Designing a minibinder against a putative oxidoreductase from Mycobacteriales

Starting binder: DNGLTVEPISEGPIESTYKVVMNGYDIDMTVTLLPPLDEAHKDVTRLAIDLLAKRRGEKKEVPIDVLLIIHQ

Target, possibly one domain of the protein: MVRPLEGRVAFITGAARGQGRAHAVRLAADGANVIAVDVCEQIASVPYPLGTVDDLAETAKLVEDTGARIVARQGDVRDRASLSAAVQAGVDEFGRLDIVVANAGIAPMQSGEDGWRDVIDVNLTGVYHTVEVAIPAMVDQGTGGSIVLISSAAGLAGIGSTDAGLLAMPPPNTGSSD

The two are predicted to dock like this:
Amino acid sequence: MVRPLEGRVAFITGAARGQGRAHAVRLAADGANVIAVDVCEQIASVPYPLGTVDDLAETAKLVEDTGARIVARQGDVRDRASLSAAVQAGVDEFGRLDIVVANAGIAPMQSGEDGWRDVIDVNLTGVYHTVEVAIPAMVDQGTGGSIVLISSAAGLAGIGSTDAGLLAMPPPNTGSSD
Amino acid sequence: DNGLTVEPISEGPIESTYKVVMNGYDIDMTVTLLPPLDEAHKDVTRLAIDLLAKRRGEKKEVPIDVLLIIHQ
Repeated sequence: MVRPLEGRVAFITGAARGQGRAHAVRLAADGANVIAVDVCEQIASVPYPLGTVDDLAETAKLVEDTGARIVARQGDVRDRASLSAAVQAGVDEFGRLDIVVANAGIAPMQSGEDGWRDVIDVNLTGVYHTVEVAIPAMVDQGTGGSIVLISSAAGLAGIGSTDAGLLAMPPPNTGSSD
Repeated sequence: DNGLTVEPISEGPIESTYKVVMNGYDIDMTVTLLPPLDEAHKDVTRLAIDLLAKRRGEKKEVPIDVLLIIHQ
């Protein structure tokens, strides 16, 4: 009997700390090799610490401690090219892509125009970019795959009772492909 | 986003279908609103998004299972 994800490859965004790190380590413990991406920079509108380069290095160490391999790259889900490069580096190393966890997200405490823009850029556009870079690999390898998209309106509710409705659950017709 | 188009095919309260073109790929997309896992998670919205995707010009469709989770 082998681990259930042995031989599979998982791509996780927002992987430097928190829930993204936990996803990376859990998937690795189940046998998957990991492609981990995090912007590793603070975003001005976000009042709490985001992941750092050292945090991402720690995630990589924790993944390696399970016996899995990892490609860890700094990349920004808001920047399609940066994200595509990070995914490609991992796919070049591991030869496939099977699982995606789009975990990168922010909850700015400021409700101004910059906080609103950063939420849209990360939580909506960034998720779209994550799906967009993953679909070609899954289709071209012929195996398909699974994608989990995680978003949080709770931080927006805490900042933006005045931003009501903007990141409300889209109707069923607005999925990750926007 | 140049290279992305989304055409609604049918739209209902629980399920909607779309024809999606994404930069060289054709995708049939079905979005289904899932019930909450339990009462403790009634504020967590879950969408099942079933993709049948192919490279434009090819016939083979590849299934991709997407789960979108939105925490309130």

The 72-residue starting design lays its strand 5 alongside a target strand, with binder D65, L67, I69 and H71 making backbone hydrogen bonds along target G145 to A153. Binder L4, M22, Y25, R55, V62 and I64 meet the helical surface and loop running from target Y128 to G142. All structures and binding effects here are model predictions, and none should be taken as an experimental result. Each variant mutates the working design, the best binder so far.

1. Problem: Binder Q72, the last residue, grazes target A153 and A154. What does Q72→N do? Solution: The variant is about level by the score and is not kept. The binder moves somewhat, but N72 grazes the same alanines, so the length of this amide seems to matter little.

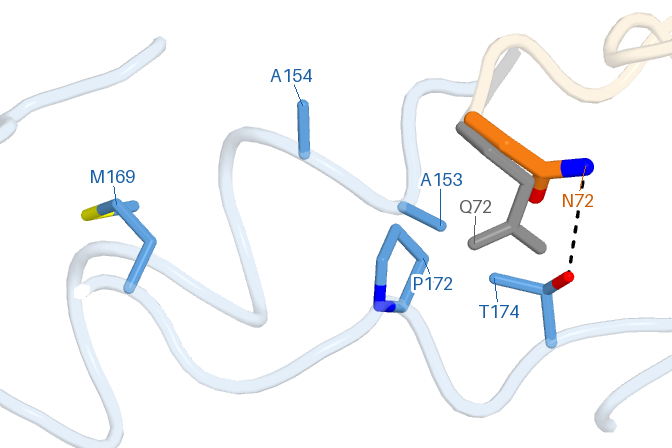
Q72→N near target A153 and A154, with the old side chain gray, the new one orange and target residues blue. Throughout, dashed lines are the polar contacts of just the one model drawn; the text counts only contacts that most of the models share.

2. Problem: On strand 5, binder L68 rests against target L149, and I70 brushes target S151. How does L68→T/I70→T fare? Solution: It is less likely to bind, by the model, and is dropped. The binder can no longer be placed reliably. Threonine is smaller and more polar than leucine and may cover target L149 poorly, though either mutation could be responsible.

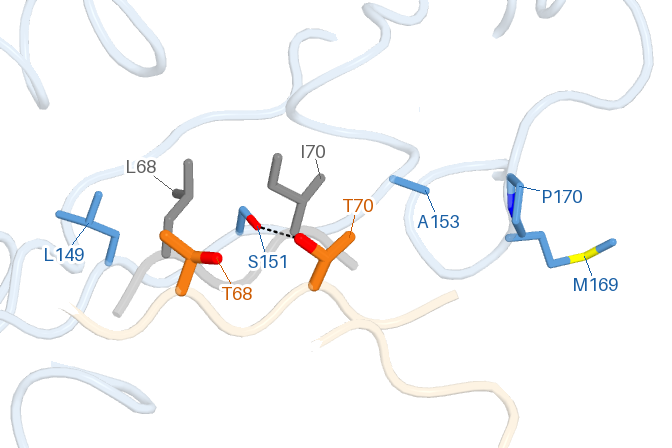
L68→T and I70→T with target L149, S151 and A153.

3. Problem: Binder V6 and E11 in strand 1 have no lasting target contact, loop residue K60 skims target G142, and L68 lies on target L149. What follows from V6→M/E11→D/K60→P/L68→I? Solution: The variant is inferior by the score and is set aside. Its position on the target is uncertain. Proline may constrain the loop, or isoleucine may fit target L149 less well, but the causes cannot be separated.

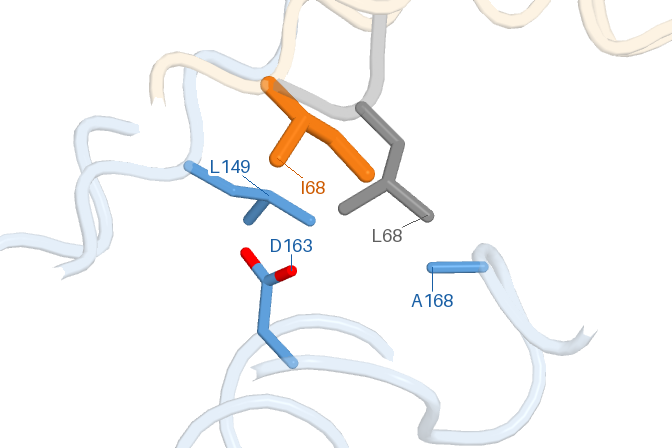
L68→I with target L149, D163 and A168.

4. Problem: Binder I27 in strand 3 just reaches target I135. What happens with I27→Y? Solution: The modelled interaction stays about as strong, and the working design stands. Y27 sits against target I135, but as the binder shifts, its M22 trades target E132 and I135 for Y128, and its L4 leaves Y128. Gains and losses appear to cancel.

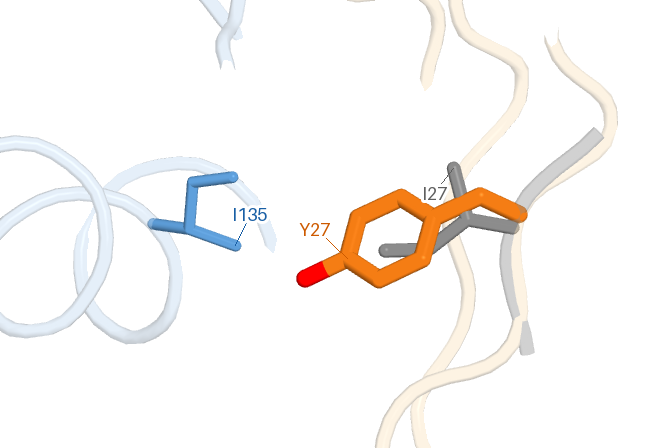
I27→Y beside target I135, with the old binder overlaid on the new pose.

5. Problem: Binder P13, in a loop, grazes target P172. On strand 5, V66 contacts target I147 and L149, L67 pairs with their backbone, and I70 brushes target S151. What comes of P13→S/V66→A/L67→A/I70→L? Solution: The modelled interaction gets weaker, so none is kept. A67 retains the backbone bonds and L70 meets target S151 and S152. However, S13 has no lasting contact, A66 misses target L149, and binder I64 loses target I135. Thinner hydrophobic cover is a plausible cause.

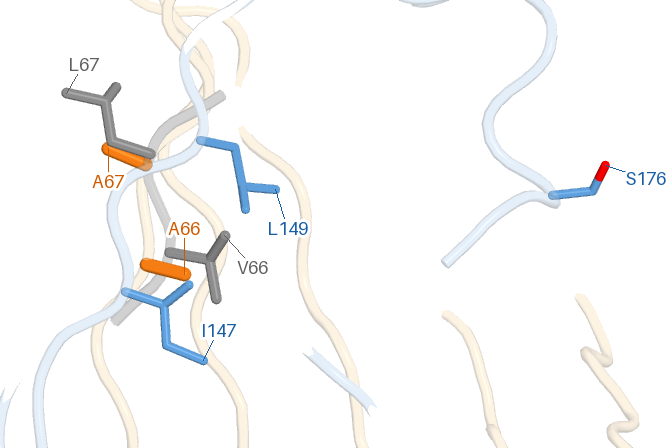
V66→A and L67→A with target I147 and L149.

6. Problem: Binder E11 in strand 1 makes no regular contact with the target. How does E11→Q compare? Solution: It is about as likely to bind, by the model, and is not adopted. Despite some movement of the binder, Q11 also stays clear of the target, which suggests this charge matters little.

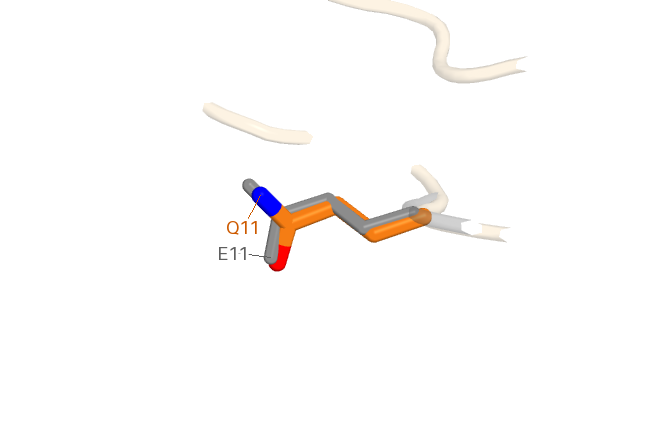
E11→Q, with the old binder overlaid on the new pose and no target residue near enough to draw.

7. Problem: Binder V31 in strand 3 skims target P172, while I64 in strand 5 nestles against target I135, M138 and I147. What is the effect of V31→L/I64→T? Solution: The variant is far inferior by the score and is discarded. No dependable placement emerges. The likelier cause is the small, polar threonine facing a hydrophobic patch, although V31→L may contribute.

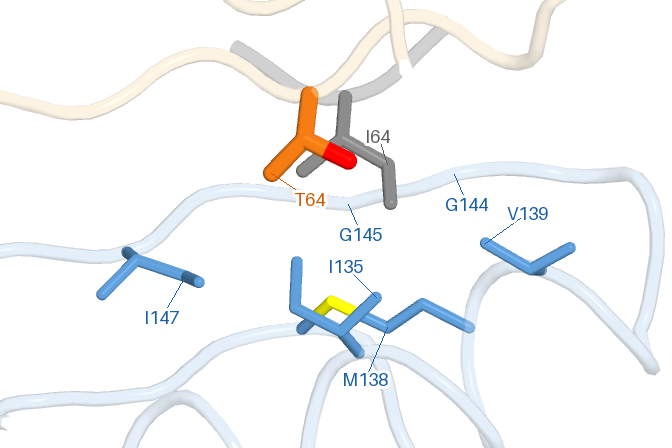
I64→T with target I135, M138 and I147.

8. Problem: Binder L47 in strand 4 has no persistent target contact, and L68 rests on target L149. What does L47→A/L68→M bring? Solution: The score hardly separates it from the working design, which stays. The binder adjusts, A47 remains off the interface, and M68 still covers target L149. A flexible hydrophobic side chain seems an adequate substitute for leucine there.

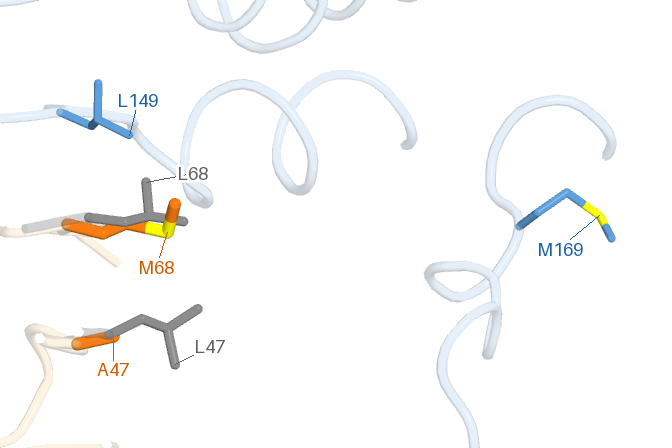
L47→A and L68→M with target L149 and M169.

9. Problem: Binder L47 and L52, both in strand 4, lack steady contact with the target. How does L47→Y/L52→R fare? Solution: The modelled interaction gets stronger, and this becomes the working design. Neither new side chain holds the target, but the binder resettles so that its V62 meets target G144 and its P63 forms a backbone hydrogen bond with target G145. The benefit may come indirectly from this longer strand pairing, and neither mutation can be credited alone.

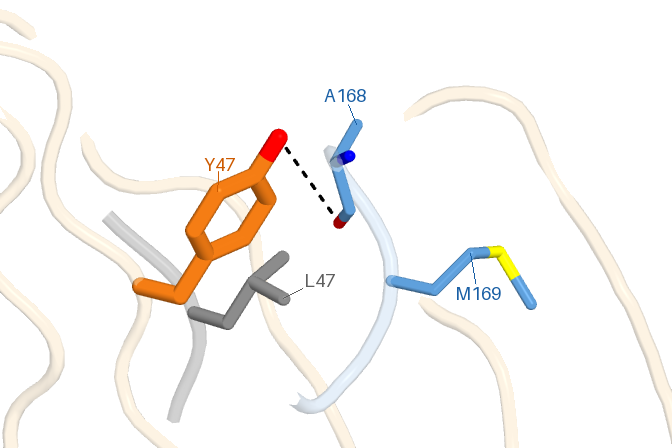
L47→Y with target A168 and M169.

10. Problem: Binder I64 now lies against target I135, M138, G144 and I147, and D65 pairs with the backbone of target G145 and I147. What happens with I64→D/D65→S? Solution: The variant is much less likely to bind, by the model, and is dropped. It finds no reliable seat. Serine can in principle make the same backbone bonds, so the main suspect is the cost of burying a charge at position 64.

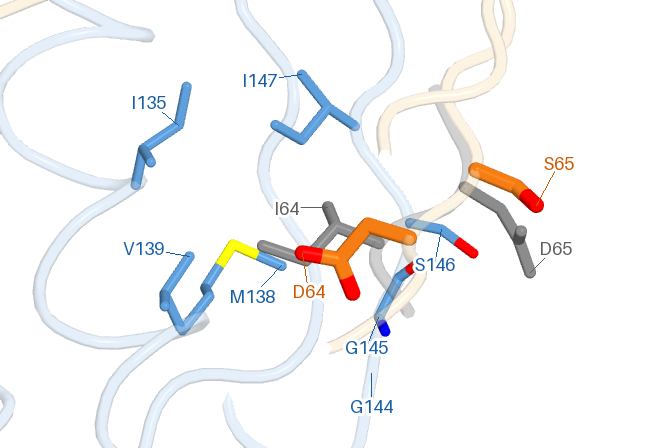
I64→D and D65→S with target I135, M138, G145 and I147.

11. Problem: Binder I70 in strand 5 only brushes target S151. What does I70→N change? Solution: The modelled interaction is essentially unchanged, and I70 stays. With the binder repositioned, N70 lightly touches target S151, S152 and A153. This position apparently does not need a hydrophobic side chain.

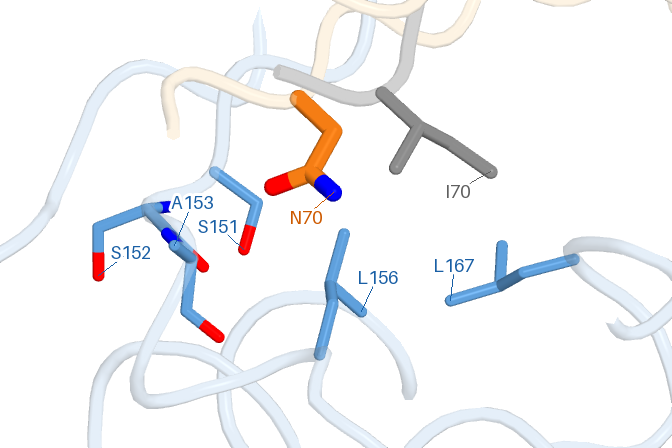
I70→N with target S151, S152 and A153.

12. Problem: In strand 2, binder Y18 has no lasting target contact and M22 leans on target E132 and I135. K54 in strand 4 grazes target V139, and D65 pairs with target G145 and I147. What follows from Y18→M/M22→L/K54→I/D65→T? Solution: By the score it is far inferior, and it is discarded. The binder's placement becomes uncertain. The old contacts do not single out a cause, and a disturbed binder fold is one possibility.

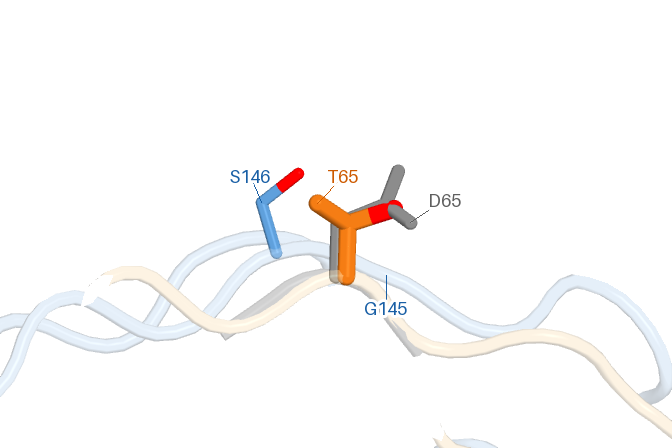
D65→T near target G145 and S146, with the variant overlaid on the earlier design's pose.

13. Problem: Binder R55 in strand 4, which began in a salt bridge with target D140, now only skims target V139 and D140. How does R55→H compare? Solution: It is neither more nor less likely to bind, by the model, and R55 remains. H55 skims the same residues. With the salt bridge absent in this pose, there was probably little to lose.

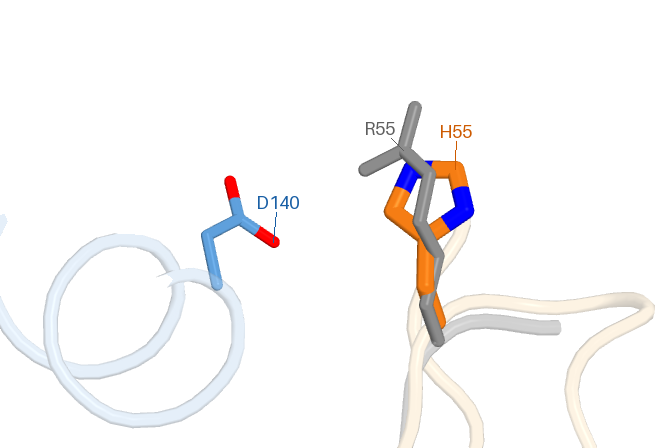
R55→H beside target D140.

14. Problem: Binder D1, in the opening loop, lies against target Y128 and makes a backbone hydrogen bond to it. What comes of D1→S? Solution: The variant is superior by the score and becomes the working design. The binder shifts, and S1 only grazes target R80 and Y128, so the contacts do not explain the gain. Removing a negative charge in the vicinity of target E132 and D178 might help.

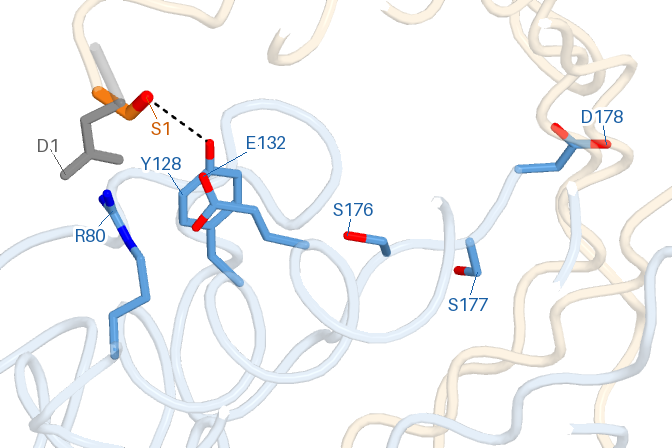
D1→S with target R80, Y128, E132 and D178.

15. Problem: Binder L4 in strand 1 contacts target Y128, and V62 in strand 5 fits against target V139, G142 and G144. What does L4→I/V62→L do? Solution: The modelled interaction gets weaker, and the working design stands. I4 keeps target Y128 and binder M22 gains target P136, but L62 loses target G144 and binder N23 loses a hydrogen bond to target E132. Leucine may fit the glycine-rich loop less well than valine, though it was not tried alone.

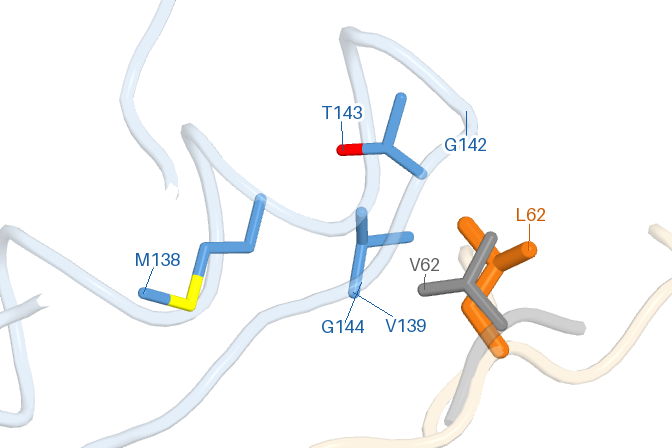
V62→L with target V139, G142 and G144.

16. Problem: Binder M22 leans on target E132 and I135, and L51 in strand 4 just reaches I135. Binder L68 rests on target L149, and Q72 grazes target A153 and A154. How does M22→L/L51→M/L68→F/Q72→N fare? Solution: It is more likely to bind, by the model, and all four mutations carry forward. In the adjusted pose, L22 meets target Y128 and E132, M51 settles on target I135, F68 spans target L149 and S151, and N72 grazes only target A153. Fuller packing at 51 and 68 may explain the gain, but neither is isolated. Q72→N was neutral alone, and M22→L was also in variant 12, so its effect there cannot be read from that group.

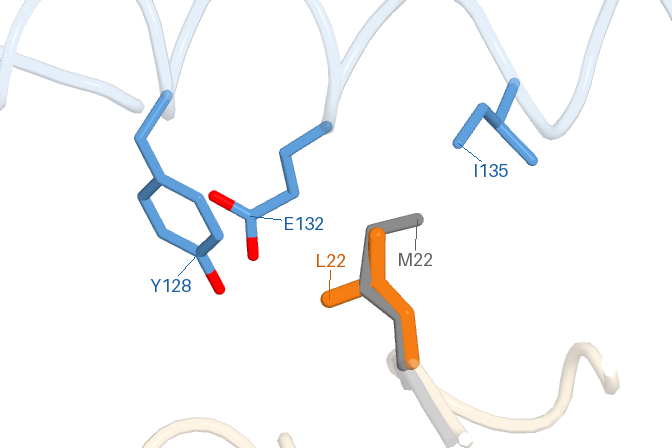
M22→L with target Y128, E132 and I135.

17. Problem: Binder I64 sits against target M138, G144 and I147, and I70 brushes target S151. What is the effect of I64→F/I70→H? Solution: This variant is inferior by the score and is not kept. F64 additionally reaches target I135, V139 and G145, and H70 meets target A153, but the binder moves and its M51 loses I135. The ring at 64 may be too bulky despite its wider contact, though H70 could share the blame.

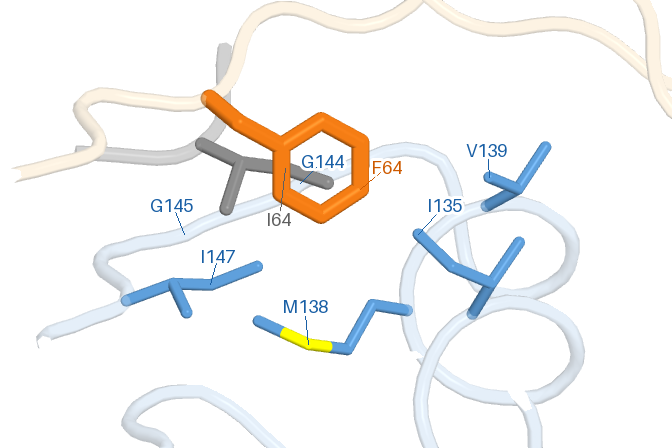
I64→F with target I135, M138, V139 and I147.

18. Problem: Binder I14 lies in a loop without steady target contact. What happens with I14→Q? Solution: The modelled interaction holds about steady, and the mutation is not taken up. The binder shifts, but Q14 likewise has no lasting contact, which probably explains the indifference.

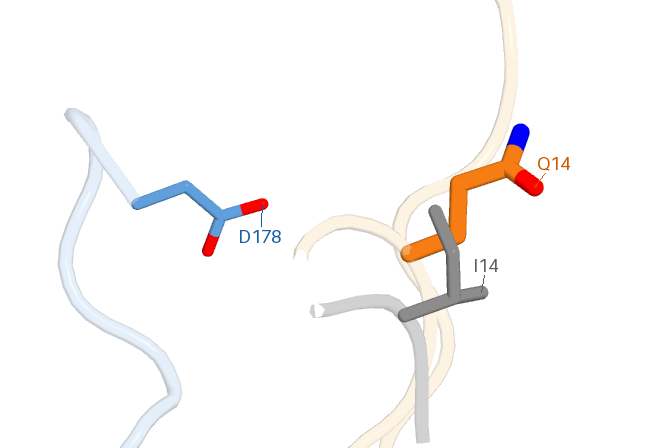
I14→Q with target D178.

The best design overall is variant 16, which carries D1→S/M22→L/L47→Y/L51→M/L52→R/L68→F/Q72→N. It is far superior to the start by the score, and its interface is predicted with confidence.

Final binder: SNGLTVEPISEGPIESTYKVVLNGYDIDMTVTLLPPLDEAHKDVTRYAIDMRAKRRGEKKEVPIDVLFIIHN

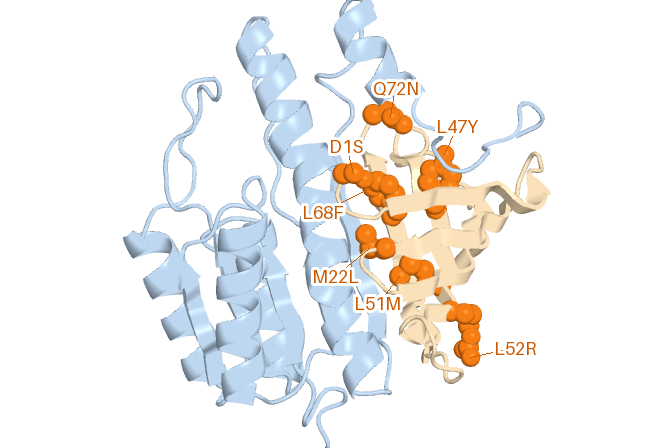
The whole final complex, with the target pale blue, the binder pale orange and side chains that differ from the start as orange spheres.

What does this target want from a binder? The predictions favor a strand that pairs with target G145 to A153 through the backbone of binder positions 63, 65, 67, 69 and 71, with hydrophobic side chains alongside. These are a compact valine at 62 against the target's V139 to G144 stretch, isoleucine at 64 against target M138 and I147, valine at 66 over target I147 and L149, and leucine, methionine or phenylalanine at 68 on target L149.

On the helical surface, the favored design puts binder L4 and L22 on target Y128, and binder M51 and Y25 on target I135, with Y25 also covering target P136 and V139. Binder N23 hydrogen-bonds to target E132, while binder Y25 and R55 engage target D140, although histidine served about equally at 55 in an earlier pose. Serine is preferred to aspartate at binder position 1, and Y47 with R52 helps as a pair, apparently indirectly. Binder positions 11, 14, 70 and 72 tolerated the single changes tried.

The predictions argue most against a polar or charged residue at binder position 64. They also caution against an aromatic ring there, leucine at 62, alanine at 66, and threonine or isoleucine at 68. Each of these came with other mutations, so the blame remains an inference.